User: The target is the 50S ribosomal protein L7ae-like protein from Bacillales.

Target sequence: MSYEKVFQANKTIIGTKQTVKAIPKNLVKEIFVALDADDRVIQPAIQTAKEHKVKITFVESKKELGKAVGLSVAAAVVALAV

Starting antibody Fv, with the heavy chain (HC) and light chain (LC) each numbered sequentially: VH: QVQLQQSGPELVKPGASVKMSCKASGYTFNWHFIGWVKQRTGQGLEWIGEIFPYIGLVYYNEKFKDKATLTADKSSNTAYMQLSSLTSEDSAVYFCARIVEEDDVRKWYWGQGTTVTVSS VL: DIELTQSPASLSASVGETVTITCRASGNVYDYVAWYQQKQGKSPQLLVYKASTLADGVPSRFSGSGSGTQYSLKINSLQPEDFGSYYCQHSEDPFSTTFGGGTKLEIK

Computed backbone of the complex, before any changes:
């Protein structure tokens, strides 16, 4: 279910660094965070999203999250753009 | 069987603190928010806050941020709420609820409530 | 912040009557409205979610409707077990969680 929303999204931002930069610019409406990803990788996105009141949706698998955005590799964080 | 079992009634004095528990069974505790709600006698429902136990992510209603502290213990599948500096205004039933979310639709499934009575 | 205004605050009705409870939001809530029933001394129970979808096991005499800022719960042919309190809720995410003030439905 949660992967379907990412798969159907028109505009996405992939990765923690890009997501953290985009959130303060009001470019992000929601982020998706894989719980099997390394905590050090996901925590900066989680903290920034909470501070800016951006919705955080957790998913089980970084492999499946990567597939949802058309990657052959895992994605720990995917943001849905405004 | 999904169940939220809340701790028993509390009779406490003004100025004290109280910590109540919400023990979950029958689902993956870590993967659902647990919400907390206050209801004074004959009154409506007030959202206090919620916690995502897997990583300890907490959101508070601004009204309660200095009153309530939400924690979770993953190993015991138990969420906790502590209320500090109790006054008679804190006498209420406190509910926990499992929040099941799909496609931004959030469904709440409630525990039985814990009654807190603050009296001198 | 969204505020929900429920009306009426209390309502007396007889078994067999049809009643409607309303919930007005201070801004558009995009159908993210749920309805809960609370019988005296008990915890709330989910009746309707996403404005109009009945929860599992809820009798079809309950129906939800509305859009935008105006939402309603209708109870057709009231039964004795329907008396209690009803709350609308908006909860799209943790930042938006709020409850209406409630409607107490009593036997006339």
């Amino acid at each position: 279910m949660s992967y379907e929303k990412v798969f159907q999204a028109n505009k996405t931002i992939i990765g923690t660094k890009q997501t953290v930069k985009a959130i303060p610019k009001n470019l992000v409406k929601e982020i998706f965070v894989a719980l099997d990803a390394d905590d050090r990788v996901i925590q900066p996105a989680i903290q920034t999203a909470k501070e800016h009141k951006v919705k955080i949706t957790f998913v089980e698998s970084k492999k499946e999250l990567g597939k949802a955005v058309g990657l052959s590799v895992a994605a720990a964080v995917v943001a849905l753009a405004v | 069987q999904v169940q939220l079992q809340q701790s028993g009634p509390e009779l406490v004095k003004p100025g004290a603190s109280v910590k109540m528990s919400c023990k979950a069974s029958g689902y993956t505790f870590n993967w659902h928010f647990i919400g907390w709600v206050k209801q004074r006698t004959g009154q409506g429902l007030e959202w206090i806050g919620e916690i995502f136990p897997y990583i300890g992510l907490v959101y508070y209603n601004e009204k309660f941020k200095d009153k309530a502290t939400l924690t979770a213990d993953k190993s015991s599948n138990t969420a906790y709420m502590q209320l500090s500096s109790l006054t008679s205004e804190d006498s209420a039933v406190y509910f926990c609820a499992r929040i099941v979310e799909e496609d931004d639709v959030r469904k709440w499934y409630w525990g039985q409530g814990t009654t807190v009575t603050v009296s001198s | 912040d969204i505020e929900l205004t429920q009306s009426p605050a209390s309502l007396s009705a007889s078994v067999g009557e049809t009643v409607t409870i309303t919930c007005r939001a201070s801004g558009n809530v995009y159908d993210y409205v749920a309805w809960y029933q609370q019988k005296q001394g008990k915890s709330p129970q989910l009746l309707v979610y996403k404005a109009s979808t009945l929860a599992d096991g809820v009798p079809s005499r309950f129906s939800g409707s509305g859009s935008g800022t105006q939402y309603s719960l209708k109870i057709n042919s009231l039964q004795p077990e329907d008396f209690g309190s009803y709350y609308c809720q908006h909860s799209e995410d943790p930042f938006s969680t709020t409850f209406g003030g409630g409607t107490k439905l009593e036997i006339k």

All structures and binding outcomes here come from computed models of the complex, not from measurement.

What does HC Leu57→Arg do in the first trial?

Model: It is predicted to weaken binding greatly. In CDR-H2, Leu57 lies against the target's helical Ile46 and Lys50 and its strand residue Phe58. With arginine, the complex cannot be modeled reliably. A positive charge probably suits neither the hydrophobic patch nor the neighboring lysine. The starting design remains the incumbent.

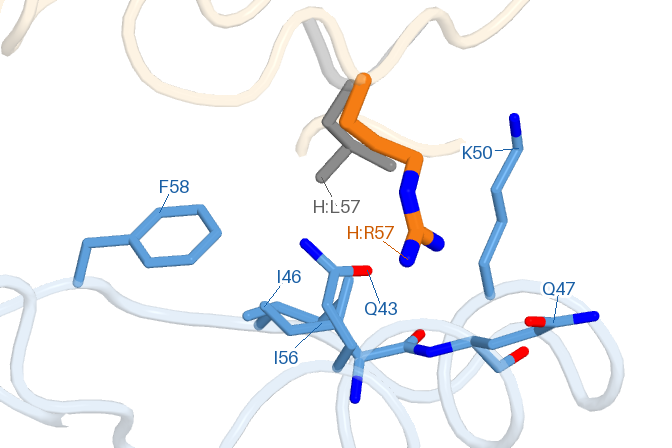
HC Leu57→Arg is overlaid on the earlier design's pose near target Ile46, Lys50 and Phe58, with the old side chain gray, the new one orange and target residues blue. Throughout, dashed lines are the polar contacts of just the one model drawn; some don't hold up in repeat predictions, and the text doesn't count them.

User: What about LC Phe95→Val?

Model: That variant is a much poorer predicted binder. The CDR-L3 phenylalanine rests on Lys53 and Val54 in a target loop, while the valine variant has no dependable pose. A short, branched side chain may lose that contact without offering anything in return.

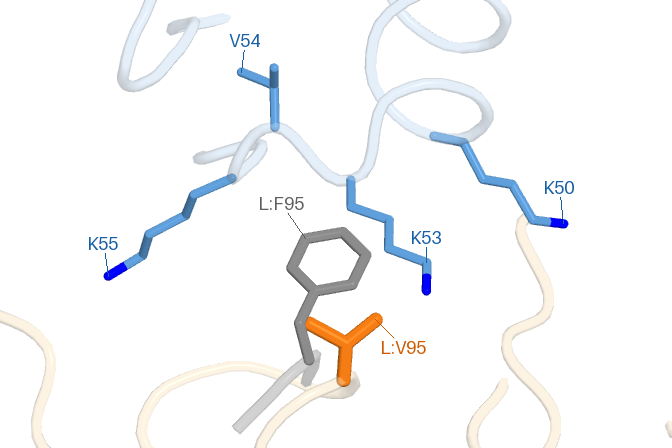
LC Phe95→Val is shown with target Lys53, Val54 and Lys55.

User: And its neighbor, LC Pro94→Gln?

Model: The calculation strongly favors it. Proline makes no consistent contact with the target, whereas glutamine lies along target Lys55 and hydrogen-bonds to the backbone of target Ile56. LC Phe95 now reaches that lysine too. The flexible side chain and its amide appear well suited to exposed backbone at this strand. This design becomes the incumbent.

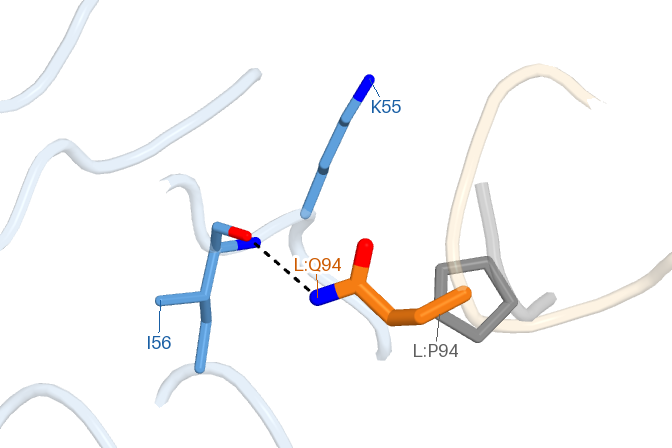
LC Pro94→Gln is shown with target Lys55 and Ile56.

User: With Gln94 carried forward, how does HC Phe52→Leu fare?

Model: It is expected to be a far weaker binder. Phe52 of CDR-H2 spans target Leu35 and Phe58, but leucine reaches only Phe58. HC Phe33 gains contact with that same ring, while LC Gln94 slips off target Lys55. The broad aromatic face seems necessary to cover both hydrophobic residues.

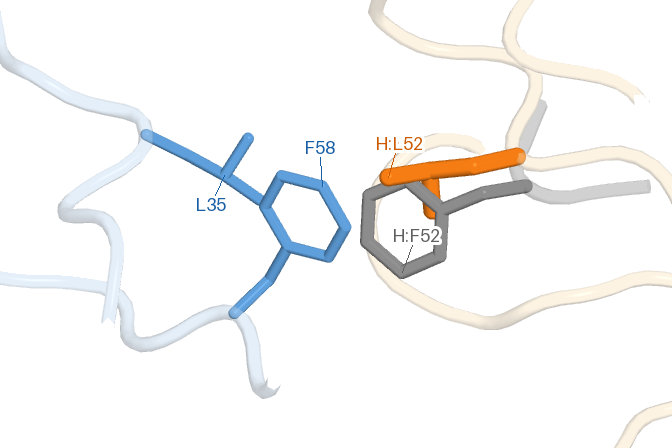
HC Phe52→Leu is shown with target Leu35 and Phe58.

User: What happens with HC Phe52→Val?

Model: This replacement is also disfavored by the calculation, though less severely. Valine likewise keeps target Phe58 and loses Leu35. New contacts from HC Trp31 to target Phe58 and from HC Asp104 to target Lys5 may soften the loss, but Phe52 stays.

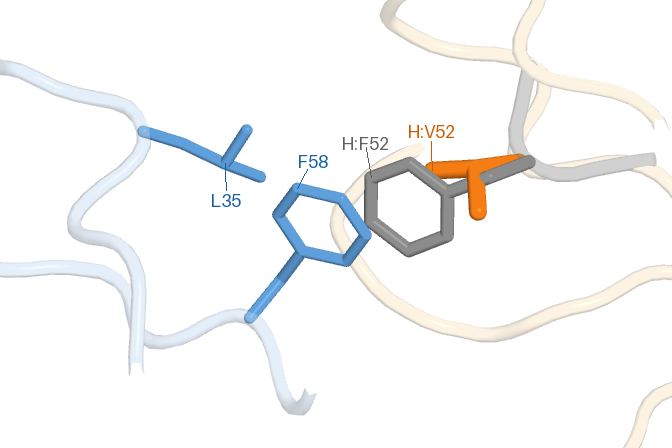
HC Phe52→Val is shown with target Leu35 and Phe58.

User: The next trial combines HC Asp104→Ile/LC Phe95→Leu. What is the result?

Model: The pair is predicted to weaken binding sharply. Asp104 in CDR-H3 forms salt bridges with target Lys5 and Lys55, despite sitting near the like-charged target Glu30. Isoleucine forfeits them and only grazes Lys5. LC Leu95 keeps target Lys53 but loses Val54 and Lys55. The backbone hydrogen bond from LC Glu92 to target Lys55 also goes, as does LC Gln94's contact there. Losing the charge pairing is a plausible cost, but neither replacement is tested alone.

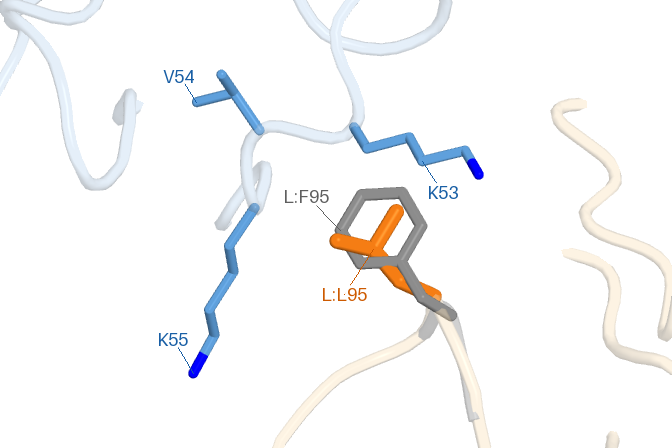
LC Phe95→Leu is shown with target Lys53, Val54 and Lys55.

User: What does LC Phe95→Asn give?

Model: It gives a better predicted binder. Asparagine stays against target Lys53 and adds a hydrogen bond to its backbone. It gives up the ring's contacts with target Val54 and Lys55, and that lysine also loses its backbone bond to LC Glu92 and its contact with LC Gln94. A compact amide paired with the loop's backbone apparently outweighs those losses. The incumbent now carries Gln94 and Asn95.

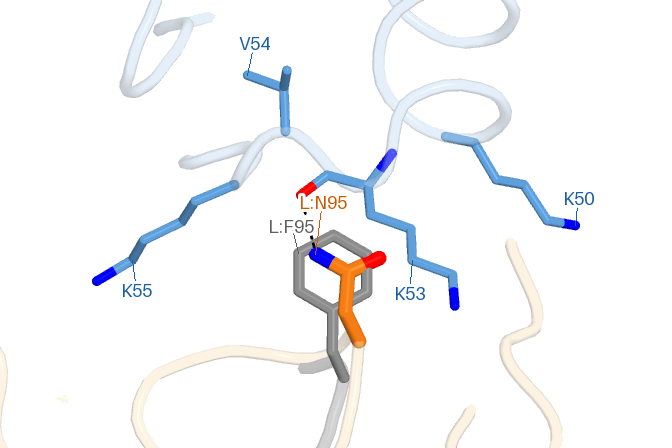
LC Phe95→Asn is shown with target Lys53, Val54 and Lys55.

User: How does LC Asp93→Phe compare with that?

Model: It is heavily disfavored by the calculation. Either side chain at this CDR-L3 position touches target Lys55, but phenylalanine removes a negative charge beside it. LC Asn95 also loses its hydrogen bond and packing with target Lys53. Those changes probably matter more than the contact HC Phe33 gains with target Phe58.

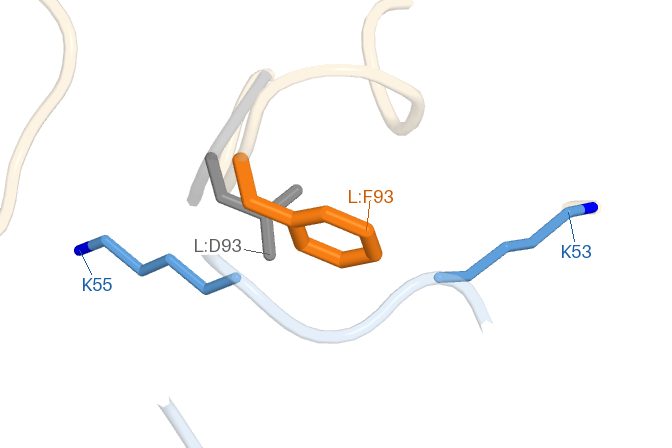
LC Asp93→Phe is shown with target Lys53 and Lys55.

User: And LC Glu92→Trp?

Model: The variant is expected to be a weaker binder. Glu92, also in CDR-L3, only brushes target Lys55 in the incumbent, while tryptophan lies against it and restores the backbone hydrogen bond. The added contacts do not explain the result, though losing an acidic group near a lysine could contribute.

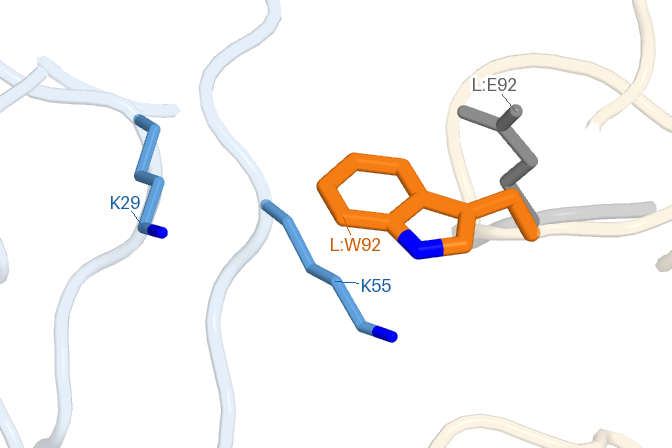
LC Glu92→Trp is shown with target Lys29 and Lys55.

User: What about HC Phe33→Thr/HC Leu57→Val?

Model: Together they make a much poorer predicted binder. Phe33 in CDR-H1 lightly touches target Phe58, and threonine has no lasting contact. Leu57 sits on target Ile46 and Phe58, whereas valine merely skims Ile46 and Lys50. Both replacements shrink side chains around the hydrophobic patch, which probably leaves it poorly covered, although their separate effects are unknown.

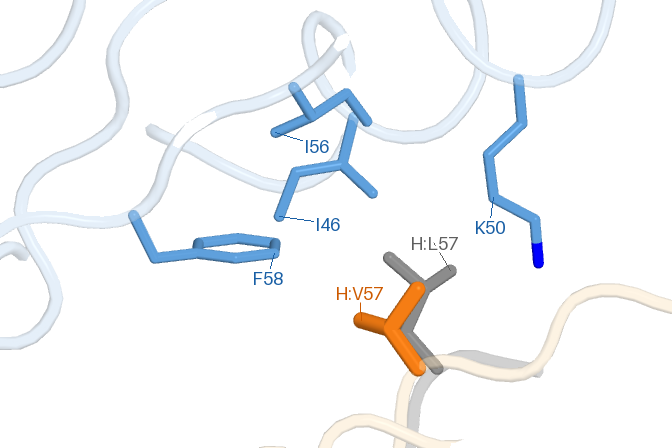
HC Leu57→Val is shown with target Ile46, Lys50 and Phe58.

User: How does LC Asn95→Arg fare?

Model: It is predicted to weaken binding by a wide margin. Like asparagine, arginine touches target Lys53 and bonds to its backbone. HC Ile55 and HC Leu57 even gain contact with target Ile46 and Lys50, respectively, so the contacts alone do not account for the drop. A long, positive side chain among the target's lysines may be the problem.

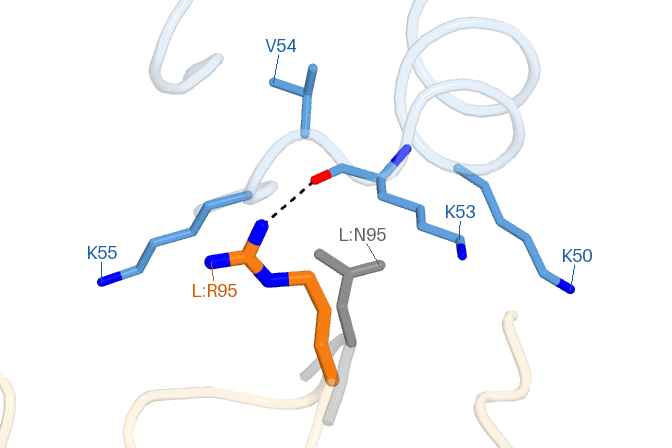
LC Asn95→Arg is shown with target Lys50, Lys53 and Lys55.

User: What comes of HC Phe52→Lys/HC Leu57→Phe?

Model: The calculation strongly disfavors the combination. Phe57 keeps leucine's contacts with target Ile46 and Phe58 and extends to Lys50 and Ile56. Lys52 retains target Phe58 but loses Leu35, and brings a charge to a nonpolar surface. That loss echoes the other replacements at HC position 52, but this trial cannot say how Phe57 would do alone.

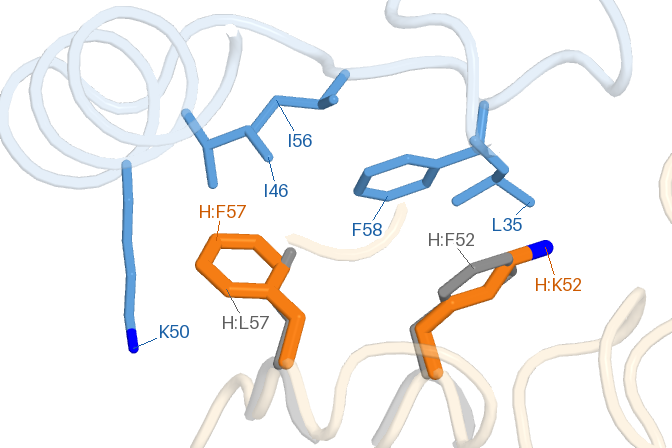
HC Phe52→Lys/HC Leu57→Phe is shown with target Leu35, Ile46, Lys50, Ile56 and Phe58.

User: And HC Tyr59→Leu?

Model: A far weaker binder is expected. The CDR-H2 tyrosine lies against target Lys50, and with leucine the model yields no trustworthy arrangement of the complex. An aromatic ring can support a lysine's long hydrocarbon stem and interact with its charge, which leucine may be unable to match.

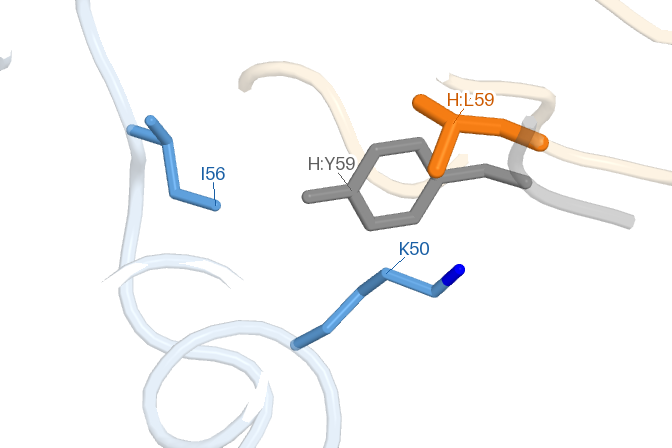
HC Tyr59→Leu is shown with target Lys50 and Ile56.

User: What does LC Gln94→Met do?

Model: It is predicted to weaken binding substantially. Glutamine hydrogen-bonds to the backbone of target Ile56, while the methionine variant cannot be placed with confidence. Methionine has a similar reach but no amide, which suggests that the hydrogen bond matters more here than filling space.

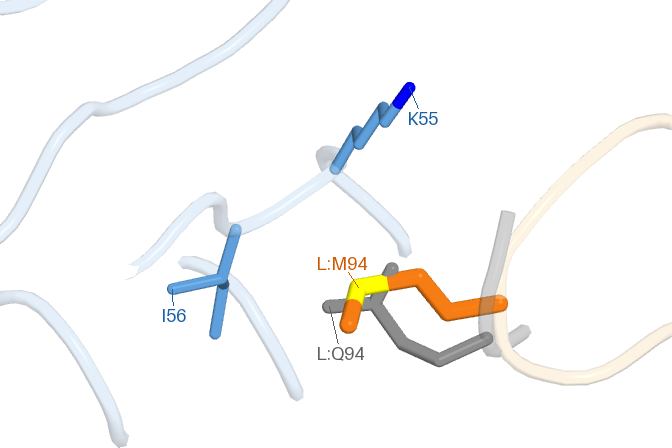
LC Gln94→Met is shown with target Lys55 and Ile56.

User: How about HC Ile55→Thr?

Model: This is a poorer predicted binder. Both side chains touch target Phe58 from CDR-H2, so no lost contact explains it. Threonine is smaller and more polar, and may simply cover the ring less well. The incumbent is unchanged.

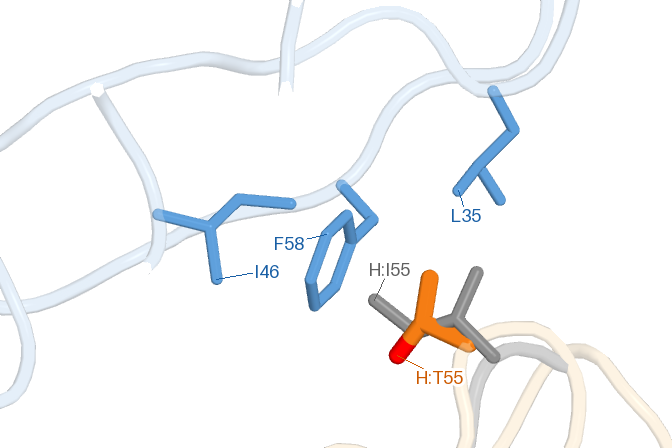
HC Ile55→Thr is shown with target Leu35, Ile46 and Phe58.

User: What is the outcome of HC Ile55→Tyr/LC Glu92→Tyr?

Model: The pair is predicted to strengthen binding and becomes the incumbent. Where isoleucine touches only target Phe58, HC Tyr55 also reaches Leu35 and the helix residues Asp39, Ile42 and Ile46. LC Tyr92 turns a glancing contact with target Lys55 into close packing and a backbone hydrogen bond. Elsewhere, HC Phe33 settles on target Phe58, HC Tyr54 bonds to the backbone of target Leu35, and LC Gln94 rests against target Ile56.

The wider reach of Tyr55 is an appealing explanation, since LC Trp92 makes the same contacts as Tyr92 and is disfavored. Still, neither tyrosine is tested alone, so the gain belongs to the pair.

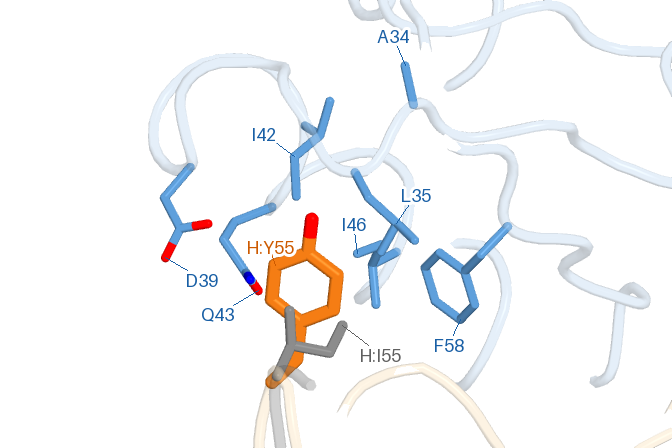
HC Ile55→Tyr is shown with target Leu35, Asp39, Ile42, Ile46 and Phe58.

User: Which design is best overall?

Model: It is the one carrying HC Ile55→Tyr/LC Glu92→Tyr/LC Pro94→Gln/LC Phe95→Asn. It is expected to be a much stronger binder than the starting design, and its interface is modeled with confidence.

Final sequences: VH: QVQLQQSGPELVKPGASVKMSCKASGYTFNWHFIGWVKQRTGQGLEWIGEIFPYYGLVYYNEKFKDKATLTADKSSNTAYMQLSSLTSEDSAVYFCARIVEEDDVRKWYWGQGTTVTVSS VL: DIELTQSPASLSASVGETVTITCRASGNVYDYVAWYQQKQGKSPQLLVYKASTLADGVPSRFSGSGSGTQYSLKINSLQPEDFGSYYCQHSYDQNSTTFGGGTKLEIK

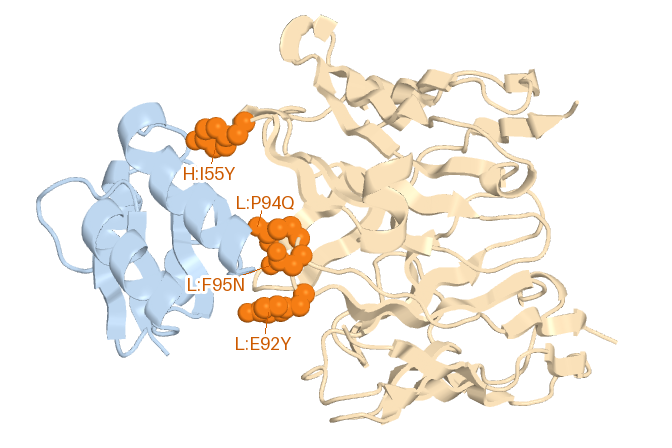
The whole final complex is shown with the target pale blue, the binder pale orange and the side chains that differ from the start as orange spheres.

User: What does this target want from a binder?

Model: The predictions favor broad aromatic and hydrophobic coverage of the patch around target Leu35, Ile46 and Phe58. HC Phe52 and Leu57 supply it, along with Trp31, Phe33, Tyr54 and Tyr55 of the same chain. At target Lys50, the favored side chain is the ring of HC Tyr59, beside a backbone hydrogen bond from HC Val58.

Along the target's stretch from Lys53 to Ile56, the predictions favor neutral amides that bond to backbone, namely glutamine at LC position 94 and asparagine at 95. The best design also surrounds target Lys55 with the acidic HC Glu101, HC Asp104 and LC Asp93, with Asp104 bridging to target Lys5 as well. LC Tyr92 joins them, though it is supported only together with HC Tyr55.

The predictions argue against shrinking the side chains over the hydrophobic patch, placing arginine near the target's lysines, or trading LC Gln94 or Asp93 for a nonpolar residue. Extra contacts alone are a poor guide, since several variants gain them and are still predicted to bind more weakly.